The target was the Mov34/MPN/PAD-1 family protein from Pontibacillus halophilus.

Target sequence: MVDHCKEVKPLEGCGLLFGKGEVITTVIPMVNENHSPVSFSIRSEALEAVMKERMVRGEQWLGVFHSHPTAPAIPSETDRLMMDDESLCYIIVSLALRQPDVRGYVTEGSQLVPARITLQPKESLS

Starting nanobody, the initial baseline (numbered sequentially along the chain): EVQLVESGGGLVQAGDSLRLSCTASGRIFAGDEIAWFRQAPGKEREFVSVIRWYNGRTDYADSVRGRFSISADSAKNTVYLQMNSLKPEDTAVYYCAVGDKWGPYLNTDGEDVSHWGQGTQVTVSS

Backbone model:
């Protein structure tokens, strides 16, 4: 997750989070189709392909991560407008400082609120 | 490649209801968004409504919120726009559109639209 976001600076890194229940076990880096340092999108065909592959392995789509190359790990105005799916968690990776800052969020009603996110990562599958 | 065909347009009186259909030929991916836009004579094309394919989440322009309803029938590869309490201001050519990126909704000037339908005319007389 963090290494992918570092590799794509100054653009936003992004990807998908899979696992079971509330535990993220698989991190799948994705191409940011916006090619932007301040926003991201993921090609829908690529999203579906990863979802199907992980579903066969008994995993659920749990969330999305993206990076802030120069801003803190706090949702931007754009992030708040995009992140409205209550079934997903959202991880923001800040690379503004030498030590990466990783924060989790969920949507409650119309608001994006801090959340405890459990990661027990395994090797990425691709 | 997806192709979109709209139907159901026509001439109605103010206060009437009308149901538009948009049928897709080809593959719709889980991350795709299907939207309705409209263009009145002499005006810019404007966003009306959007539905996200995988989870059915919707959004509406303020001018139609509460009057229009978007829905999908995945078995028929079809999206519907139920238009209630129609006004002369709703007179326009209505276009179906598909976005092939998961991210921000297609709720602006349509720059992220990958394919447009041919359009169907809706005319509301006073």
């Amino acid at each position: 997750m963090v290494d992918h976001c570092k590799e794509v600076k100054p653009l936003e890194g992004c990807g998908l989070l899979f696992g079971k229940g509330e535990v993220i076990t698989t991190v799948i880096p994705m191409v940011n189709e916006n090619h932007s340092p301040v926003s991201f999108s993921i090609r829908s065909e690529a999203l579906e392909a990863v979802m199907k592959e992980r579903m066969v392995r008994g995993e659920q789509w749990l969330g999305v991560f993206h990076s802030h190359p120069t801003a803190p790990a706090i949702p931007s105005e754009t992030d708040r407008l995009m992140m409205d799916d209550e079934s997903l968690c959202y991880i923001i990776v800040s690379l503004a400082l030498r030590q990466p800052d990783v924060r989790g969020y969920v949507t409650e009603g119309s608001q994006l609120v801090p959340a405890r996110i459990t990661l027990q990562p395994k090797e990425s599958l691709s | 490649e997806v192709q979109l065909v709209e139907s159901g347009g026509g001439l109605v009186q103010a206060g009437d209801s009308l149901r538009l259909s948009c049928t897709a030929s080809g593959r719709i991916f889980a991350g795709d968004e299907i939207a309705w836009f409209r263009q009145a004579p002499g005006k810019e094309r404007e966003f009306v409504s959007v539905i996200r394919w995988y989870n059915g989440r919707t959004d509406y322009a303020d001018s139609v919120r509460g009057r229009f309803s978007i829905s999908a029938d995945s078995a028929k590869n079809t999206v519907y726009l139920q238009m209630n309490s129609l006004k002369p201001e709703d007179t326009a050519v209505y276009y179906c559109a598909v976005g092939d990126k998961w991210g921000p909704y297609l709720n602006t000037d349509g720059e992220d639209v990958s394919h447009w339908g041919q359009g169907t005319q809706v005319t509301v007389s006073s």

All structures and effects described here came from computational predictions assessed at the binding interface, not from measurements.

Changing Pro104 to Ile, in CDR3, was predicted to make the binder far less sticky toward the target. The proline had rested against target Met82, whereas the mutant could not be placed reliably. Isoleucine is also hydrophobic, so the loss may have reflected its different shape or the removal of proline's constraint on the loop.

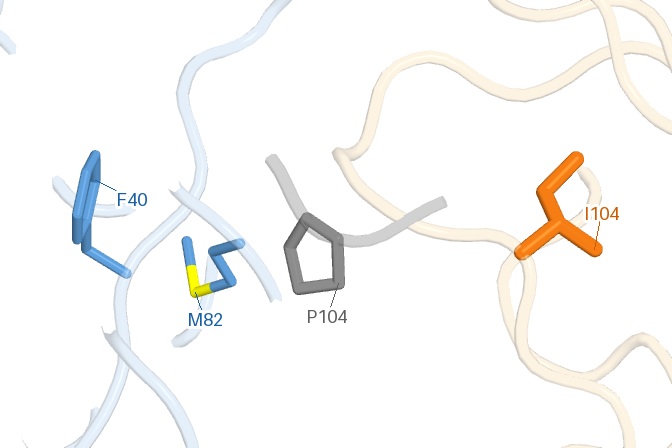
Pro104 to Ile superimposed on the baseline near target Phe40 and Met82, with the old side chain in gray, the new one in orange and target residues in blue. Only one of the repeated predictions is pictured each time, with dashes for its possible hydrogen bonds; the description keeps to bonds found in a majority of the models.

Asp100 to Ser, also in CDR3, was expected to weaken binding greatly. Asp100 had hydrogen-bonded to target Ser44 through its backbone, and the mutant had no dependable binding position. Because serine has the same backbone, those bonds alone did not explain the result.

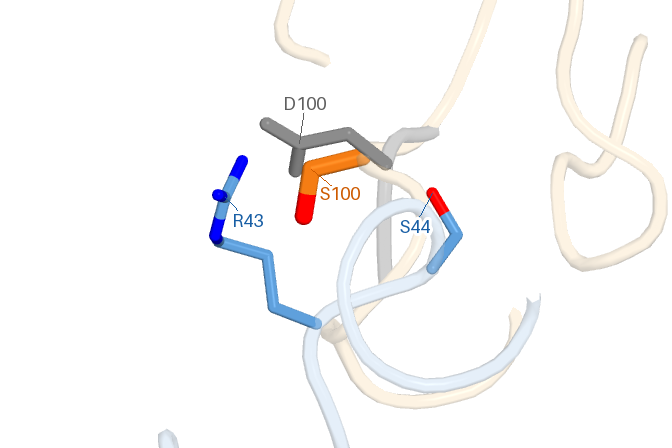
Asp100 to Ser superimposed on the baseline, with target Arg43 and Ser44.

With Asp100 changed to Asn, the binder appeared in the model to fall far short of the baseline. Its placement was again uncertain, leaving the bonds to target Ser44 unconfirmed. Asparagine is close to aspartate in size but neutral, which suggested that negative charge mattered here.

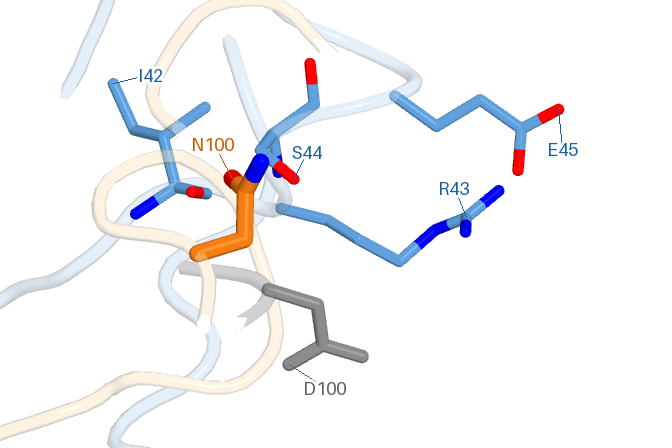
Asp100 to Asn superimposed on the baseline, with target Ile42, Arg43, Ser44 and Glu45.

The mutant combining Arg57 to Pro in CDR2 with Asp100 to Thr was predicted to bind much less strongly than the baseline. Arg57 had formed a salt bridge with target Asp84 and lain against Asp85, while Asp100 had bonded to target Ser44. No reliable complex emerged, and the effects of removing the two charges could not be separated.

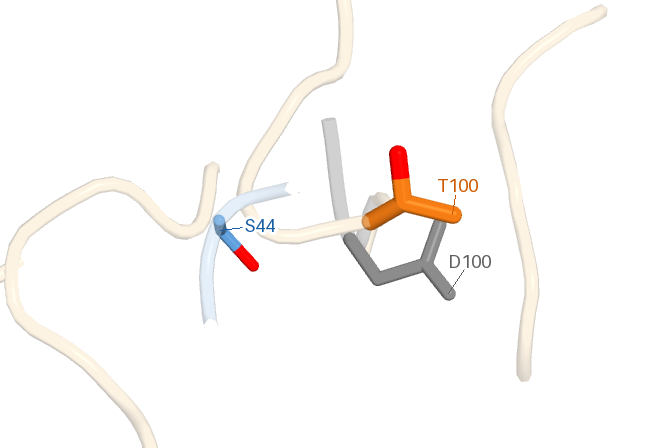
Asp100 to Thr superimposed on the baseline, with target Ser44.

Arg27 to Gln and Gly31 to Ala, both in CDR1, together lowered the binder's computed grip on the target. Arg27 had made a salt bridge with target Glu48, despite lying near the like-charged Lys52, whereas glutamine only grazed Glu48. Ala31 sat against target Ser44 and Leu47 more fully than glycine had, and binder Pro104 gained contact with target Phe40. The added packing may have been too little to replace the salt bridge, although neither edit was tested alone.

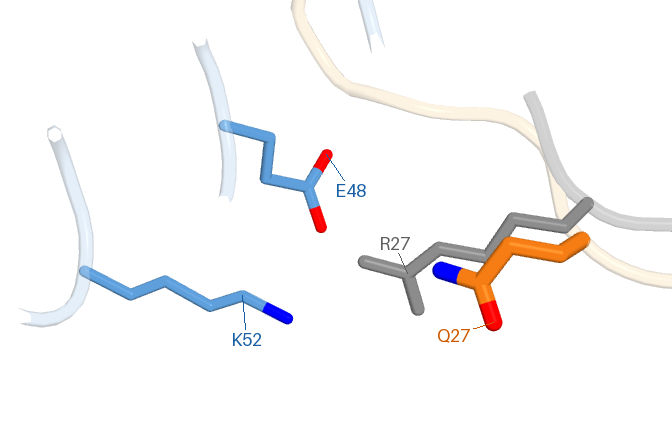
Arg27 to Gln, with target Glu48 and Lys52.

Arg57 to Pro on its own was expected to make binding much weaker. The arginine had paired with the charge of target Asp84 and donated a hydrogen bond to its backbone, and the mutant's position could not be established. Proline can do neither and may also have distorted CDR2. This edit was therefore enough to produce a loss like that seen when it accompanied Asp100 to Thr.

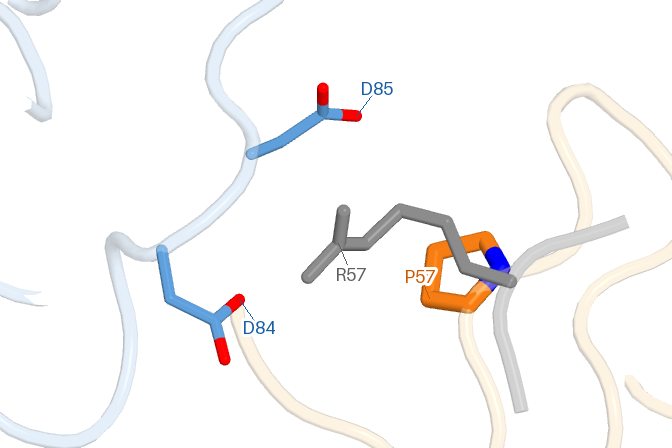
Arg57 to Pro, with target Asp84 and Asp85.

With Phe29 to Tyr in CDR1 and Asp100 to Glu in place, the modelled binder performed far below the baseline. Phe29 had lain along a target helix at Ser44, Glu45 and Glu48, and Asp100 had bonded to Ser44. The edits preserved an aromatic ring and a negative charge, yet the mutant found no convincing fit. The contacts did not explain this.

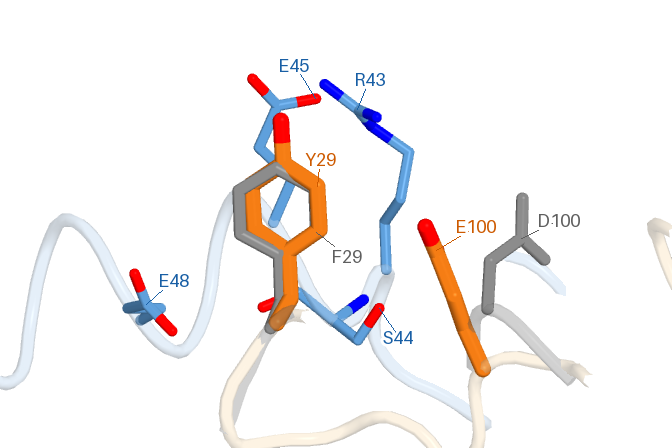
Asp100 to Glu and Phe29 to Tyr superimposed on the baseline, with target Arg43, Ser44, Glu45 and Glu48.

The mutant carrying Ile28 to Thr in CDR1 and Tyr54 to Leu in CDR2 had much lower predicted affinity than the baseline. Ile28 had only brushed target Glu48, but Tyr54 had leaned on target Trp61 and hydrogen-bonded to Asp85. The new complex was too uncertain to interpret. Loss of the tyrosine's ring and hydroxyl was a plausible cause, though a contribution from Thr28 could not be excluded.

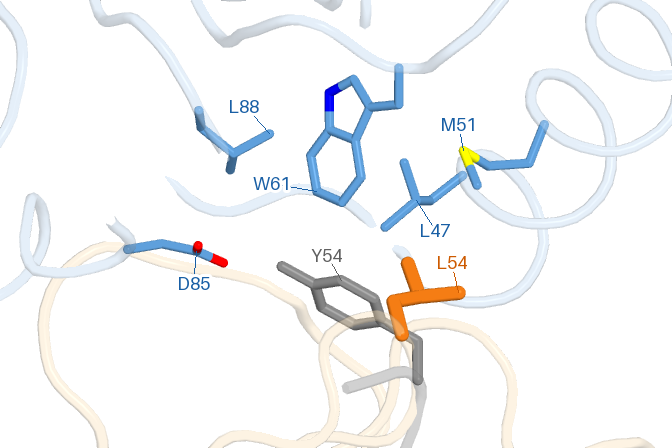
Tyr54 to Leu, with target Leu47, Met51, Trp61, Asp85 and Leu88.

Asp32 to Phe, in CDR1, rendered the binder less sticky in the prediction. The aspartate's hydrogen bond to target Ser44 gave way to simple packing against that residue. Binder Pro104 and Tyr105 gained contacts with target Phe40 and Met82, respectively, but these apparently did not compensate. A small polar partner seemed to suit the serine better than a bulky ring.

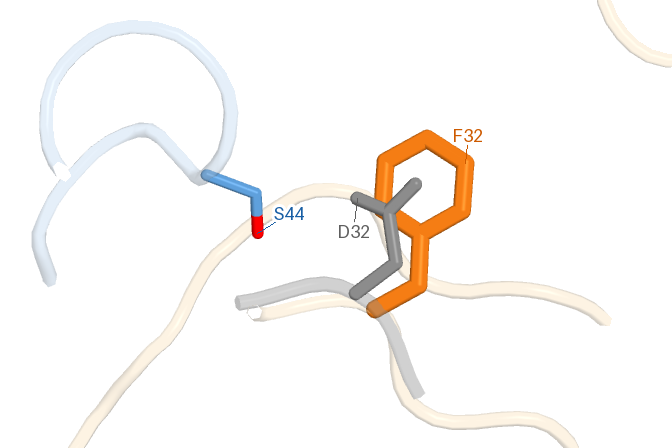
Asp32 to Phe, with target Ser44.

Lys101 to Tyr together with Trp102 to Tyr, both in CDR3, was expected to weaken binding sharply. Tyr101 kept the lysine's contact with target Ser41 and added a backbone hydrogen bond to Ser44, but no longer reached target Glu33. Tyr102 retained the tryptophan's backbone bond to target Ile42 and its contacts with Leu47, Trp61 and Val64, while exchanging Phe40 for Met82. The smaller, more polar ring may have filled this hydrophobic site less well, but its effect was not isolated from the loss of the lysine.

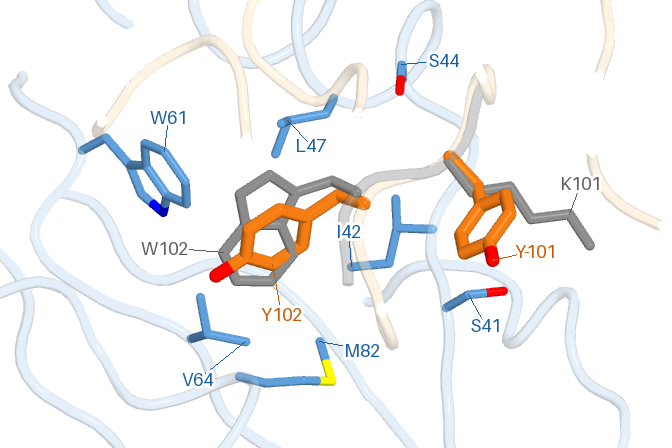
Trp102 to Tyr and Lys101 to Tyr, with target Ser41, Ile42, Ser44, Leu47, Trp61, Val64 and Met82.

With Asp32 changed to His, the computed binding fell below that of the baseline. Like phenylalanine, histidine lay against target Ser44 without reproducing the aspartate's hydrogen bond, even though the backbones of binder Gly31 and Lys101 gained bonds to that serine. Polarity alone thus seemed insufficient at position 32.

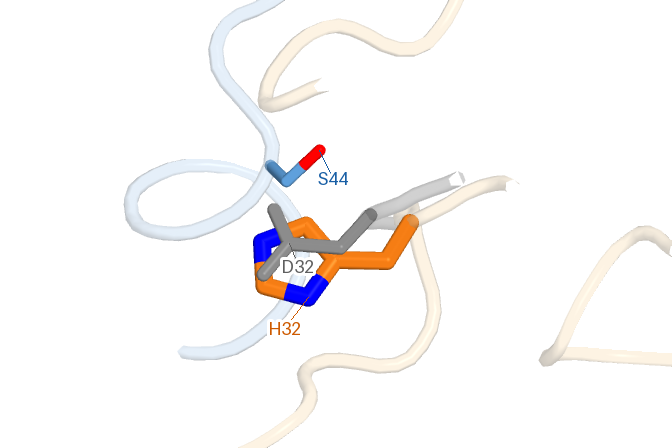
Asp32 to His, with target Ser44.

The mutant with Asp32 to Thr and Asp100 to Ala was predicted to bind far less strongly than the baseline. Both aspartates had hydrogen-bonded to target Ser44, and without them no trustworthy placement was obtained. This agreed with the earlier losses at both positions but did not show how much each edit contributed.

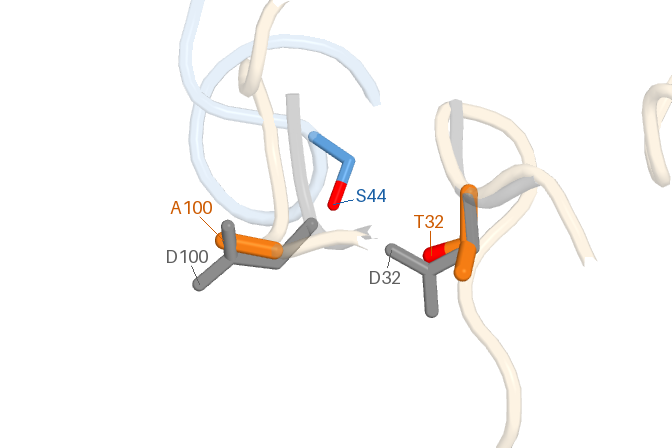
Asp100 to Ala and Asp32 to Thr superimposed on the baseline, with target Ser44.

Tyr54 to Asp left the modelled binder much less sticky. The tyrosine had contacted target Trp61 and Asp85, whereas the mutant's binding geometry was unresolved. Aspartate removed the aromatic surface, as leucine had, and would also have brought a negative charge toward Asp85. Either change could have disfavored the complex.

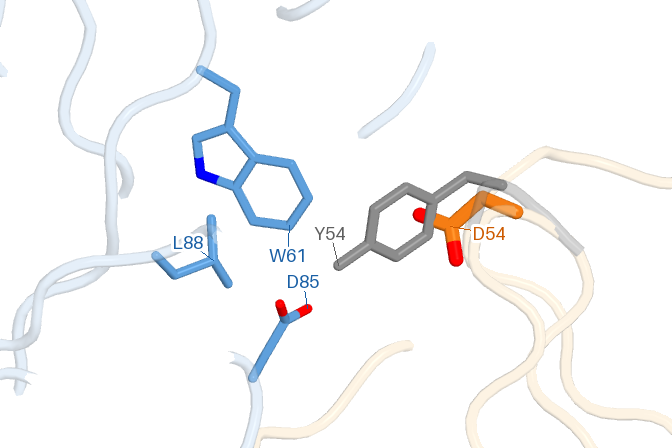
Tyr54 to Asp, with target Trp61, Asp85 and Leu88.

Pairing Tyr54 to Asp with Lys101 to Gly was expected to make binding far weaker. Besides the tyrosine, this removed the side chain that had rested on target Glu33 and Ser41, and the binder again could not be located with confidence. Since Asp54 alone had caused a large loss, the mutant revealed little about Gly101.

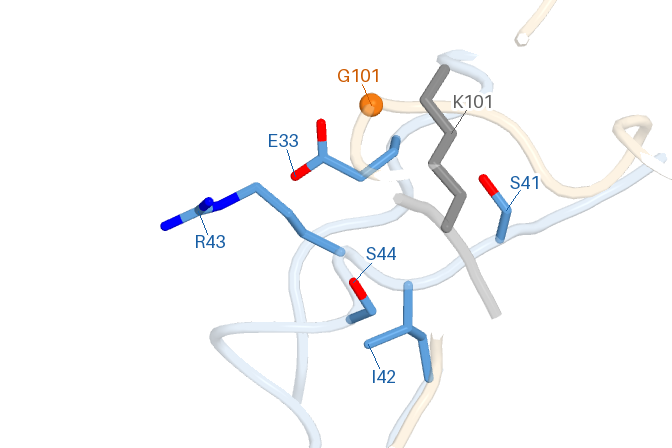
Lys101 to Gly superimposed on the baseline, with target Glu33, Ser41, Ile42, Arg43 and Ser44.

With Phe29 to Ile and Lys101 to Glu, the binder was predicted to underperform the baseline. Ile29 touched the same target residues as phenylalanine: Ser44, Glu45 and Glu48. Glu101 kept the lysine's contacts and added hydrogen bonds to target Ser41 and, through its backbone, Ser44, but it placed a negative charge beside target Glu33. Repulsion was a reasonable explanation, although the loss of the ring at position 29 may have contributed.

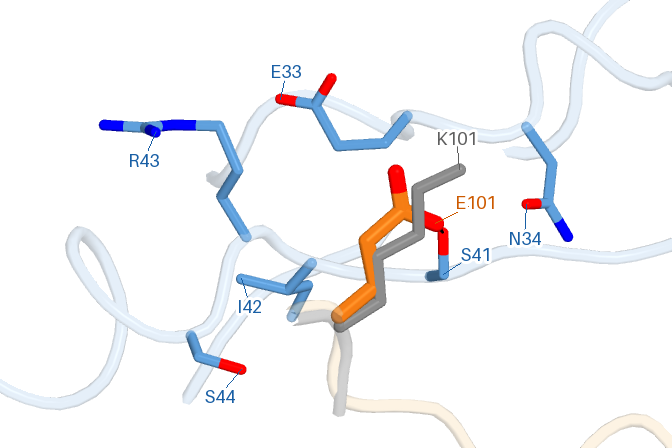
Lys101 to Glu, with target Glu33, Asn34, Ser41, Ile42, Arg43 and Ser44.

The mutant with Gly103 changed to Thr, in CDR3, was predicted to bind more strongly than the baseline. Glycine had only skimmed target Phe40, Ser41 and Met82, whereas threonine settled against Ser41. Elsewhere, the backbones of binder Gly31 and Asp32 gained hydrogen bonds to target Ser44, and Arg57 gained a salt bridge with target Asp85. Binder Tyr54 and Asn55 lost their hydrogen bonds to Asp85, and Arg57 lost its bond to the Asp84 backbone. Threonine may have filled spare room and steadied the loop, with small adjustments across the interface. This mutant became the new baseline.

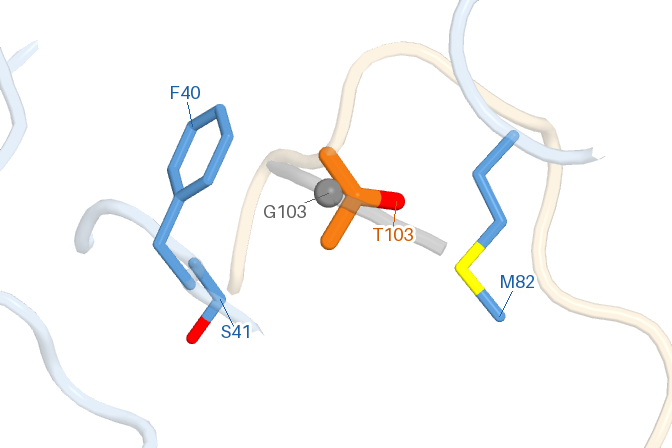
Gly103 to Thr, with target Phe40, Ser41 and Met82.

Phe29 to Tyr and Glu33 to Asp, both in the binder's CDR1, left its computed stickiness about the same. Tyr29 lay against target Ser44, Glu45 and Glu48 as phenylalanine had, and binder position 33 made no consistent contact before or after. Backbone bonding to Ser44 was gained at binder Asp100 and lost at Gly31 and Asp32. The added hydroxyl appeared to be tolerated without clear benefit, and neither edit was carried forward.

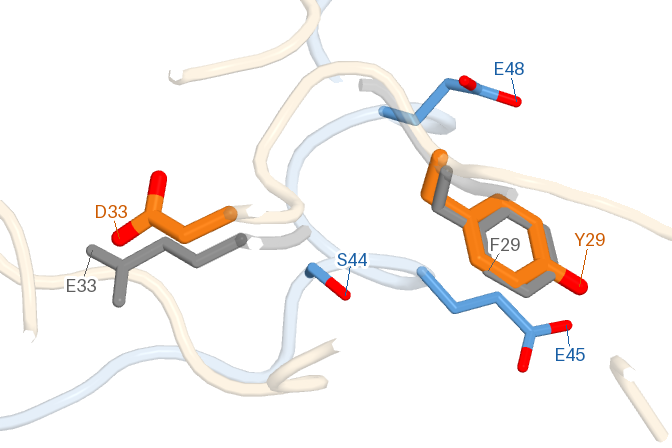
Phe29 to Tyr and Glu33 to Asp in the binder, with target Ser44, Glu45 and Glu48.

Asp100 to Glu with Tyr105 to Arg, both in CDR3, was expected to strengthen binding relative to the Thr103 baseline. Glu100 preserved the negative charge and the backbone bond to target Ser44. Arg105 kept the tyrosine's packing and backbone bond with target Met82, and extended along Leu81 and Asp84, hydrogen-bonding to the Leu81 backbone and forming a salt bridge with Asp84. A long, positive side chain plausibly suited this acidic loop, though neither edit was tested alone. Glu100 was tolerated here despite the earlier large loss alongside Tyr29, so its effect seemed to depend on context. Both edits were kept.

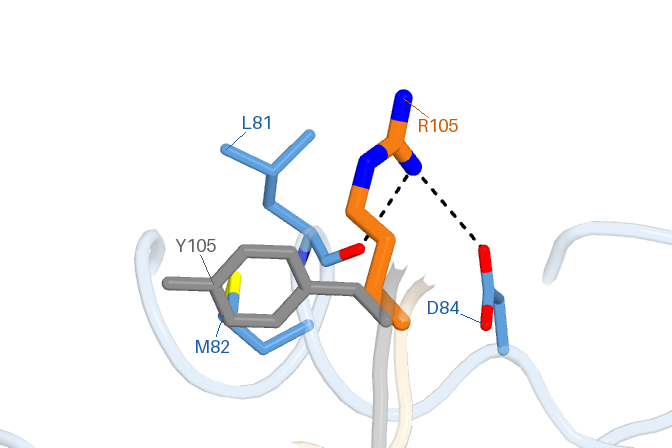
Tyr105 to Arg, with target Leu81, Met82 and Asp84.

The best design carried Asp100 to Glu, Gly103 to Thr and Tyr105 to Arg. It was predicted to bind far better than the starting nanobody, with a confidently modelled interface.

Final sequence: EVQLVESGGGLVQAGDSLRLSCTASGRIFAGDEIAWFRQAPGKEREFVSVIRWYNGRTDYADSVRGRFSISADSAKNTVYLQMNSLKPEDTAVYYCAVGEKWTPRLNTDGEDVSHWGQGTQVTVSS

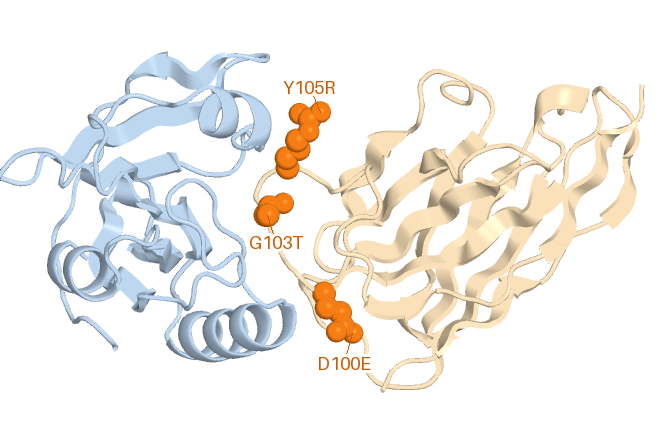
The final complex, with the target in pale blue, the binder in pale orange and side chains that differ from the start as orange spheres.

Overall, the predictions favored a hydrophobic center surrounded by matched polar contacts. In the best design, binder Trp102 bonded to the backbone of target Ile42 and lay among Leu47, Trp61, Val64 and Leu88. Binder Tyr54 covered target Met51 and Trp61, and Pro104 met target Phe40, Met83 and Tyr90. Large aromatics at binder positions 54 and 102 and proline at 104 were favored, although the evidence for 102 came from a double edit. Threonine at 103, against target Ser41 and Met82, was preferred to glycine.

Around this center, the predictions favored positive binder side chains facing the target's acids: Arg57 and Arg105 at the Asp84–Asp85 loop, Arg27 at Glu48 and Lys101 near Glu33. Of these, only position 57 was changed in isolation. Target Ser44 was best served by backbone hydrogen bonds, with aspartate at binder position 32 and an acidic residue at 100, while either phenylalanine or tyrosine at 29 could cover the adjoining helix. The predictions argued against rings at binder position 32, neutral residues at 100, proline at 57, and negative charges at 54 or 101, near the target's own acidic side chains.